Researcher: The binder covers a patch of GvpU, a gas vesicle protein from Bacillaceae, made up of an N-terminal helix, the loop after it and neighbouring strands.

The target sequence is: MDDLLLTLVKAANQNDFSLDITLNVNGALVTGTTVSAQKYLESISRTLEDGNETSQEISQKLSKASQSAKESAQGETRFVHLKDAQVYNGDSQPTPSEEKFYWRGKAEEVDGFFLGKIDARVE

The starting minibinder, 67 residues long, is: DHPVVKIKSEEDFRILRKLAKVAAEEGYISEEFAEELMKDSVLIMNYFNAVSPKIFLRVLKKLFAQT

Modelled complex:
């Protein structure tokens, strides 16, 4: 497991230090900006809060989980959380092609990484 | 009509600038080079992508100890 990557994850969770990063995960490139587990859960919670009754129940549970993640003394480091994420699977276009999303993945499944985001444009 | 793939640094420029300052304080780079890095987001990104992981880790941990 990459000690530098884990330290960057810990930085995001404990010090709110966001970094643009690109991860190689099983041959796909996942590009985005690191965020804390707290910010990730809160963001998903907010996307659900104006939905149907089931979505609102999930939103409330995610908001509680976000507070629990904030209160952890160690912070969760087994997962990398990204905002504004895109996935490239060997094509010059991301999947989905026009929308960015919140992404979460196991740090131990990252094969490698570099700082910075890939931004593909059609001109 | 060509797709253009670019690598860019937007969100990490602020954090990388702090890391460059710490790297200079710890003697890994000159203050003059750190000032150049802090002015150019592509240069600073390339530096930290190329620097040894041990130095990067030490600088990163030092920054967190200050916060």
């Amino acid at each position: 497991m990459d000690d530098l990557l884990l330290t960057l994850v810990k930085a995001a969770n404990q010090n709110d230090f966001s970094l643009d990063i690109t991860l190689n995960v099983n041959g796909a490139l996942v590009t985005g900006t690191t965020v804390s587990a707290q910010k990730y859960l809160e963001s998903i919670s907010r996307t659900l809060e104006d939905g149907n009754e089931t979505s609102q129940e999930i939103s409330q549970k995610l908001s509680k989980a976000s507070q629990s993640a904030k209160e952890s003394a160690q912070g969760e480091t087994r997962f990398v959380h990204l905002k504004d994420a895109q996935v490239y699977n060997g094509d010059s276009q991301p999947t989905p092609s026009e929308e960015k999303f919140y992404w979460r993945g196991k740090a131990e499944e990252v094969d490698g990484f570099f700082l910075g985001k890939i931004d593909a444009r059609v001109e | 009509d060509h797709p253009v793939v670019k690598i860019k640094s937007e969100e990490d420029f602020r954090i990388l600038r702090k890391l460059a300052k710490v790297a200079a304080e710890e003697g890994y780079i000159s203050e003059e080079f750190a000032e150049e890095l802090m002015k150019d987001s592509v240069l600073i990104m390339n530096y930290f992508n190329a620097v040894s992981p041990k130095i990067f880790l030490r600088v990163l941990k030092k920054l967190f100890a200050q916060t």

How do they meet?

Modeller: The binder's fourth helix lies against target L4, T7, L8 and A11, its first helix against F17, L19 and D20, and its third against L115. Its short strand pairs with the target backbone around D119. All structures and binding effects here come from computation rather than experiment.

Researcher: What happens with the binder swaps P3->Y, D12->H and F64->I together?

Modeller: They are predicted to be harmless, though no improvement, so the start remains the running best. Originally, P3 touches target S92, D12 meets target L19 and D20, and F64 covers target T7, A11 and F17. The variant's placement is uncertain, so its contacts offer no explanation.

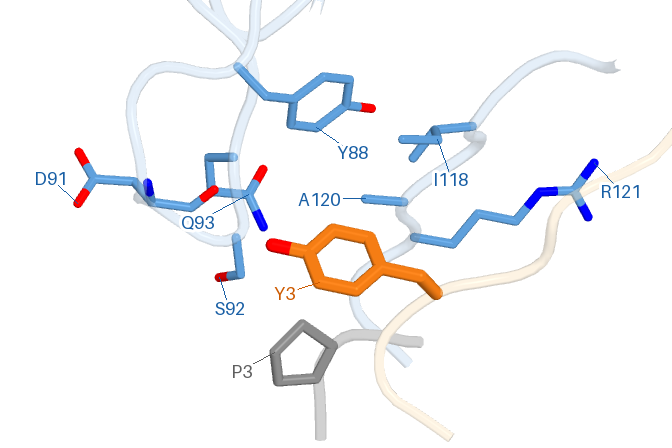
P3->Y is overlaid on the earlier pose near target S92, with the old side chain gray, the new one orange and target residues blue. In every panel, a dashed line is a polar contact in that particular model; some don't hold up in repeat predictions, and the text doesn't count them.

Researcher: And K6->H, F56->Y and L57->K?

Modeller: The modelled interface deteriorates. In the start, binder K6 shares a backbone hydrogen bond with target D119, while F56 and L57 both rest against target L4. Adding polar groups beside that leucine may be costly, but there is no reliable pose and no swap is isolated.

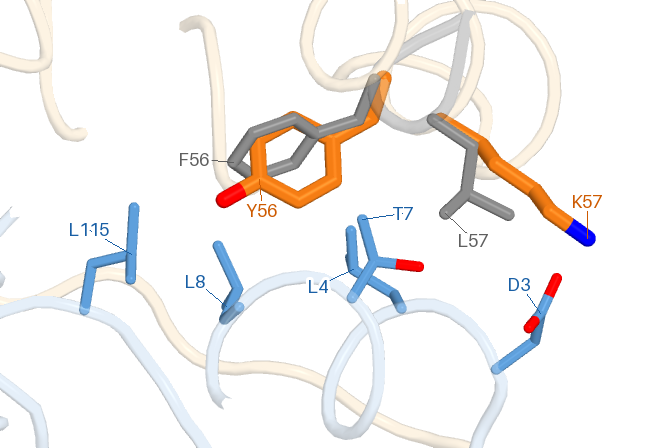
L57->K and F56->Y are overlaid on the earlier pose beside target D3, L4, T7 and L115.

Researcher: What about N49->L, in the third helix?

Modeller: It is predicted to be harmful. Binder N49 lies against target L115 and hydrogen bonds to its backbone. Leucine is similar in size but lacks the amide, a plausible cause, although its own position is unresolved.

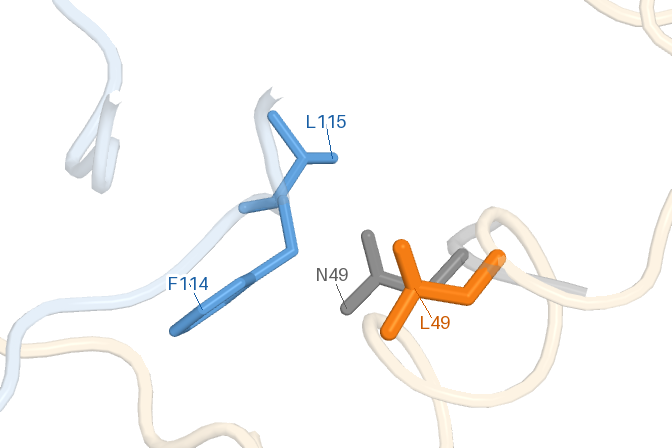
N49->L is overlaid on the earlier pose beside target F114 and L115.

Researcher: How does L60->F fare in the fourth helix?

Modeller: It underperforms in silico. Binder L60 nestles against target T7 and L8. A rigid ring may fit poorly between the helices, but the model cannot place this variant dependably.

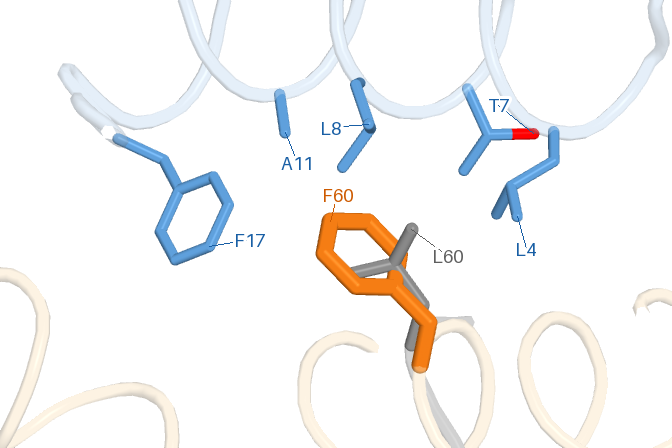
L60->F is shown with target T7, L8 and F17.

Researcher: What do K6->D, I7->D and F48->W do?

Modeller: They are predicted to destabilize the complex. In the start, K6 pairs with target D119, I7 covers target F114 and G116, and F48 only grazes target L115. New carboxylates near acidic and nonpolar surfaces could be unfavorable, though the pose is uncertain and the effects are inseparable.

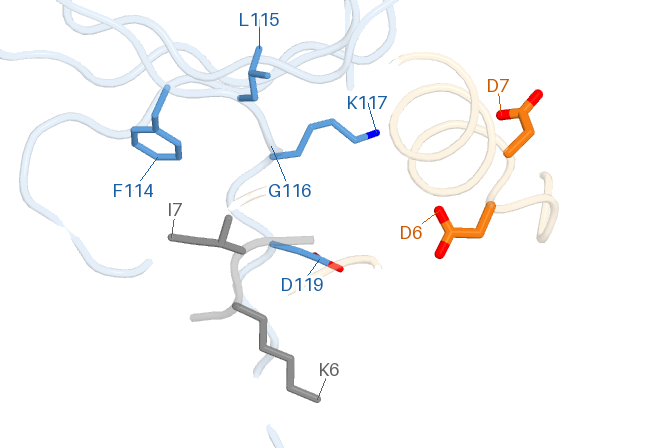
K6->D and I7->D are overlaid on the earlier pose near target F114, G116 and D119.

Researcher: And F64->W alone?

Modeller: It is predicted to be neutral and is not kept. Whether tryptophan retains phenylalanine's contacts with target T7, A11 and F17 is unclear. Together with the isoleucine variant, it suggests that this position tolerates different hydrophobic shapes.

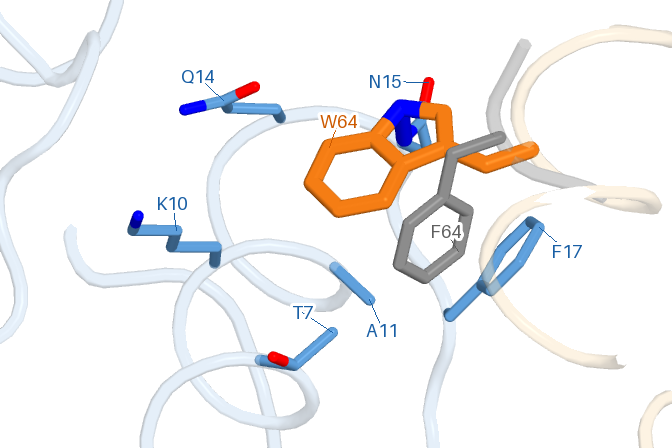
F64->W is shown with target T7, A11, N15 and F17.

Researcher: What about K6->W, on the strand?

Modeller: The modelled interface deteriorates. The original hydrogen bond to target D119 uses backbone atoms, which tryptophan also has. With no trustworthy new pose, the contacts leave this unexplained.

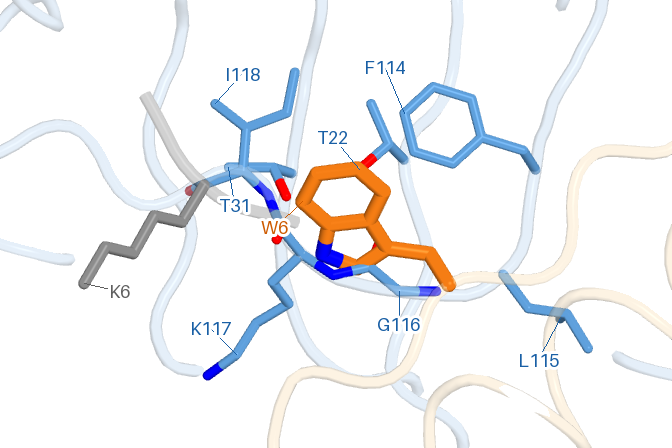
K6->W is overlaid on the earlier pose near target F114, G116 and K117.

Researcher: How does N49->V compare with the running best?

Modeller: It underperforms in silico. Its placement is unsettled, but valine's side chain cannot hydrogen bond to target L115, and its branching generally suits helices poorly.

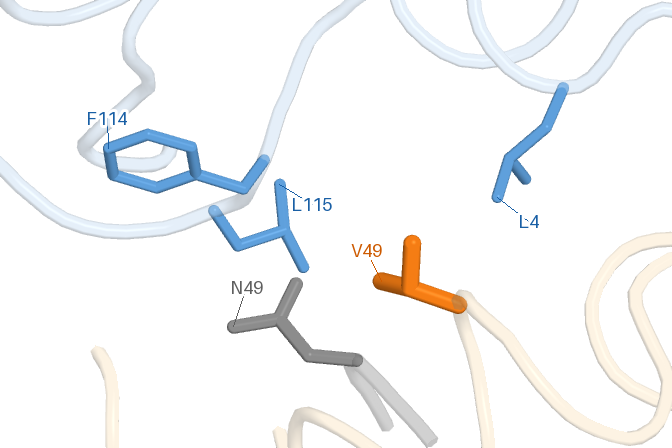
N49->V is shown with target L4, F114 and L115.

Researcher: And N49->W?

Modeller: This is predicted to be harmful too, again without a dependable pose. Tryptophan can donate a hydrogen bond, but from a much bulkier group. All three replacements suggest that the backbone of target L115 favors asparagine's compact amide.

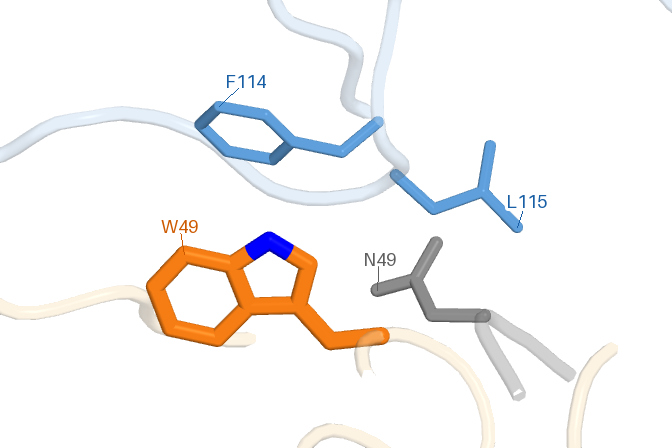
N49->W is shown with target F114 and L115.

Researcher: What follows from L60->R?

Modeller: It is predicted to destabilize the complex. The new contacts are uncertain, but a long, charged side chain replaces leucine beside target T7 and L8. As with phenylalanine, poor fit could be responsible.

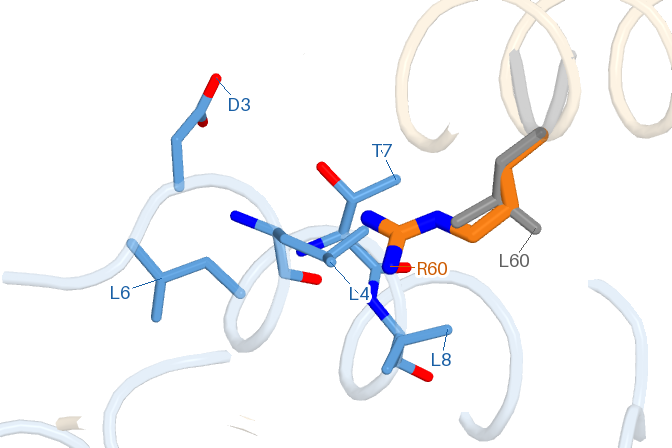
L60->R is overlaid on the earlier pose near target L4, T7 and L8.

Researcher: And L16->P, in the first helix?

Modeller: The variant underperforms in silico. Binder L16 merely brushes target L115, and the variant has no reliable placement. Proline removes a backbone hydrogen bond donor, so it may distort the helix.

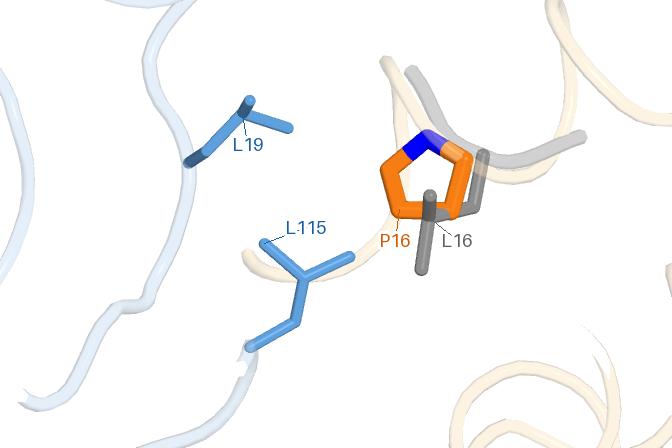
L16->P is overlaid on the earlier pose near target L19 and L115.

Researcher: What about its neighbour, I15->N?

Modeller: The modelled interface improves greatly, and this becomes the running best. Isoleucine lies against target F17 and L19. Asparagine keeps the F17 contact and hydrogen bonds to the backbone of target S18, which may fix the helix against that loop. Elsewhere, binder S9 gains hydrogen bonds to target D20, and binder L19 reaches target F17.

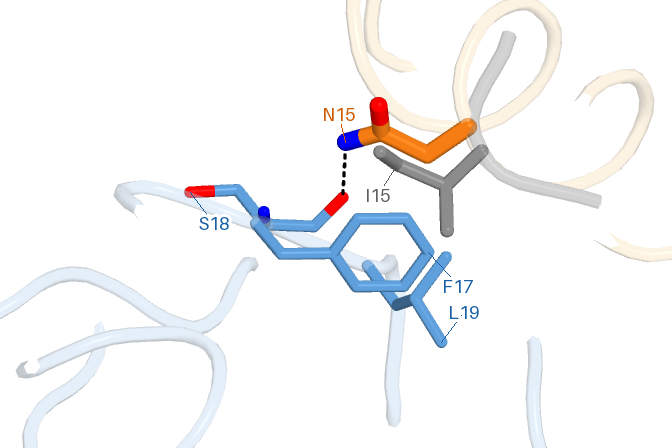
I15->N is shown with target F17, S18 and L19.

Researcher: With that carried forward, what does F56->V do?

Modeller: It is predicted to be harmful. Phenylalanine spans target L4 and L115, whereas valine reaches only L4. Binder M45 and L60 gain contacts with target G116 and F17, respectively, but these apparently cannot replace the bridge.

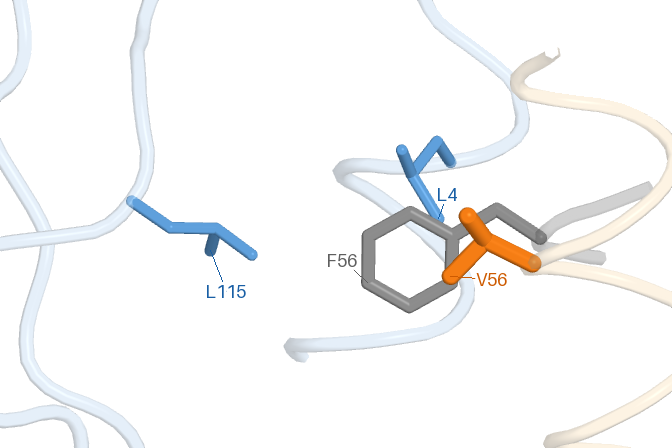
F56->V is shown with target L4 and L115.

Researcher: And I7->Q, E11->Y and L60->M together?

Modeller: The modelled interface deteriorates sharply. In the running best, I7 only skims target D20 and K117, and glutamine makes no lasting contact. E11 forms a salt bridge with target K83, whereas tyrosine just grazes target S18. Methionine keeps target T7 and L8 and adds F17, while binder S9 loses its backbone hydrogen bond to target D20. The lost polar links may matter most, but no swap can be singled out.

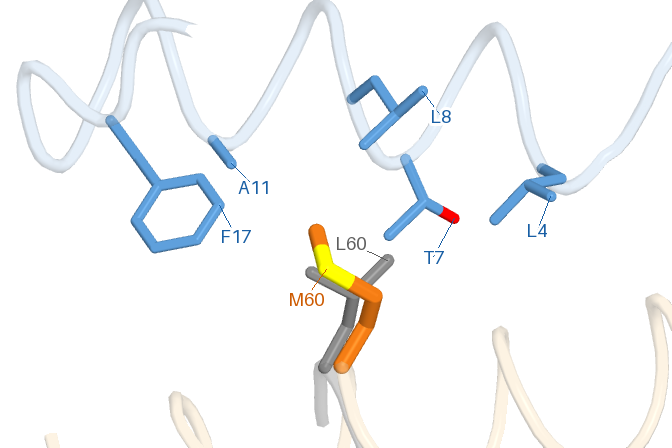
L60->M is shown with target T7, L8 and F17.

Researcher: How does L57->Y fare?

Modeller: It is predicted to destabilize the complex severely. Leucine fits against target D3, L4 and T7, while tyrosine retains only T7. The flat ring probably matches this end of the target helix less well than a branched aliphatic group.

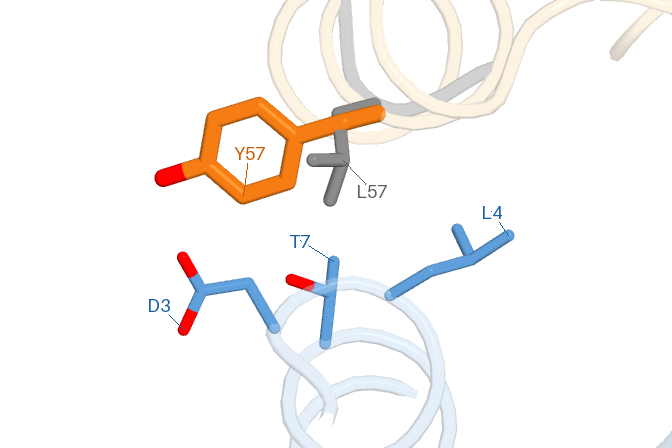
L57->Y is shown with target D3, L4 and T7.

Researcher: What about V4->I, F33->L and F64->L?

Modeller: This variant outperforms the running best in silico, and all three swaps are kept. Binder position 4 loses its steady backbone bond to target D119, and position 33, in the second helix, has no lasting target contact either way. L64 keeps target A11 and N15 but gives up F17, which binder L60 now touches. Binder T67 gains a hydrogen bond to target N15. The fourth helix may settle better, though the credit cannot be divided.

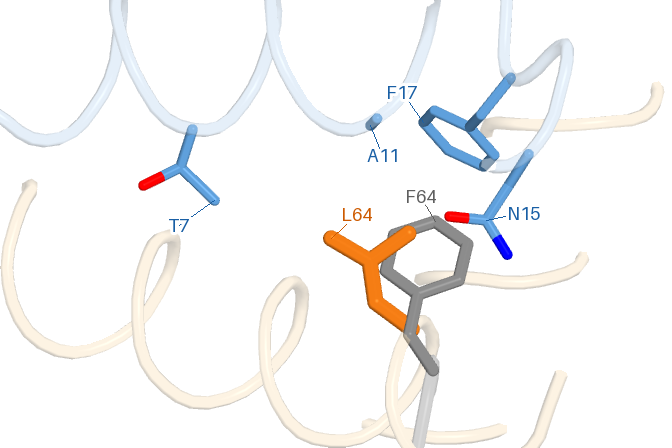
F64->L is shown with target A11, N15 and F17.

Researcher: And D12->S on that background?

Modeller: It is predicted to be helpful and joins the running best. Aspartate hydrogen bonds to the backbone of target D20 but brings two negative charges together. Serine keeps that bond and also touches target L19, so relief of repulsion is a likely reason. Binder I4 now pairs with target D119, and binder V5 settles onto target F114 and G116.

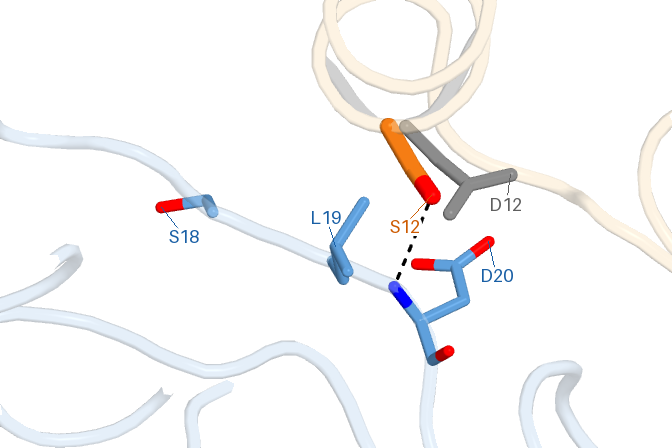
D12->S is shown with target S18, L19 and D20.

Researcher: What do I4->K, K8->E and P53->S do?

Modeller: The modelled interface is about as good as before, so they are not kept. Position 4 retains its backbone bond to target D119, and position 53 still only brushes target L4. K8 forms a salt bridge with target D119 but sits near the like charge of target K100; glutamate instead pairs with target K100 and K117. That seemingly better charge match brings no net gain in this combination.

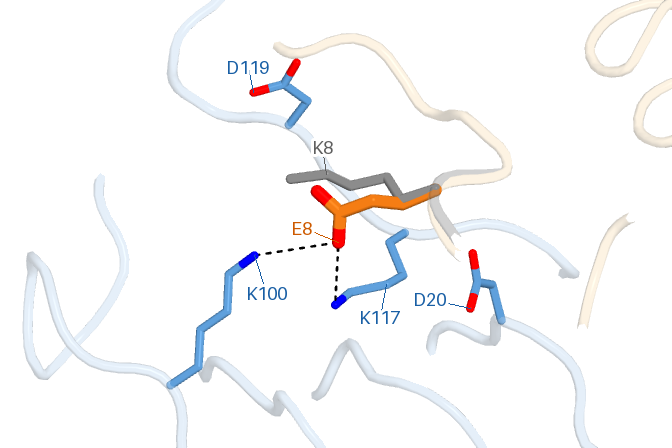
K8->E is shown with target D20, K100, K117 and D119.

Researcher: Which design is best overall?

Modeller: The one carrying V4->I, D12->S, I15->N, F33->L and F64->L, which far outperforms the start in silico and has a confidently predicted interface.

Its sequence is: DHPIVKIKSEESFRNLRKLAKVAAEEGYISEELAEELMKDSVLIMNYFNAVSPKIFLRVLKKLLAQT

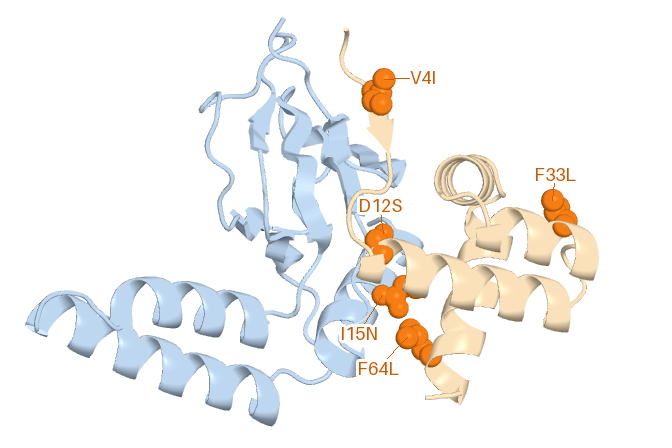
The final complex shows the target in pale blue, the binder in pale orange and side chains that differ from the start as orange spheres.

Researcher: So what does this target want from a binder?

Modeller: The predictions favor compact polar side chains where the target offers its backbone: binder N15 for target S18, binder S12 for target D20, and binder N49 for target L115. Strand pairing through binder I4 and K6, hydrogen bonds from binder S9, and the salt bridge from binder E11 to target K83 appear to support them.

Against the target helix, they favor well-fitting hydrophobic groups: phenylalanine at binder position 56 to span target L4 and L115, and leucines at 57 and 60, with more latitude at 64. They argue against an acid at binder position 12, hydrophobic replacements at 49, valine at 56, tyrosine at 57, phenylalanine or arginine at 60, tryptophan at 6 and proline at 16.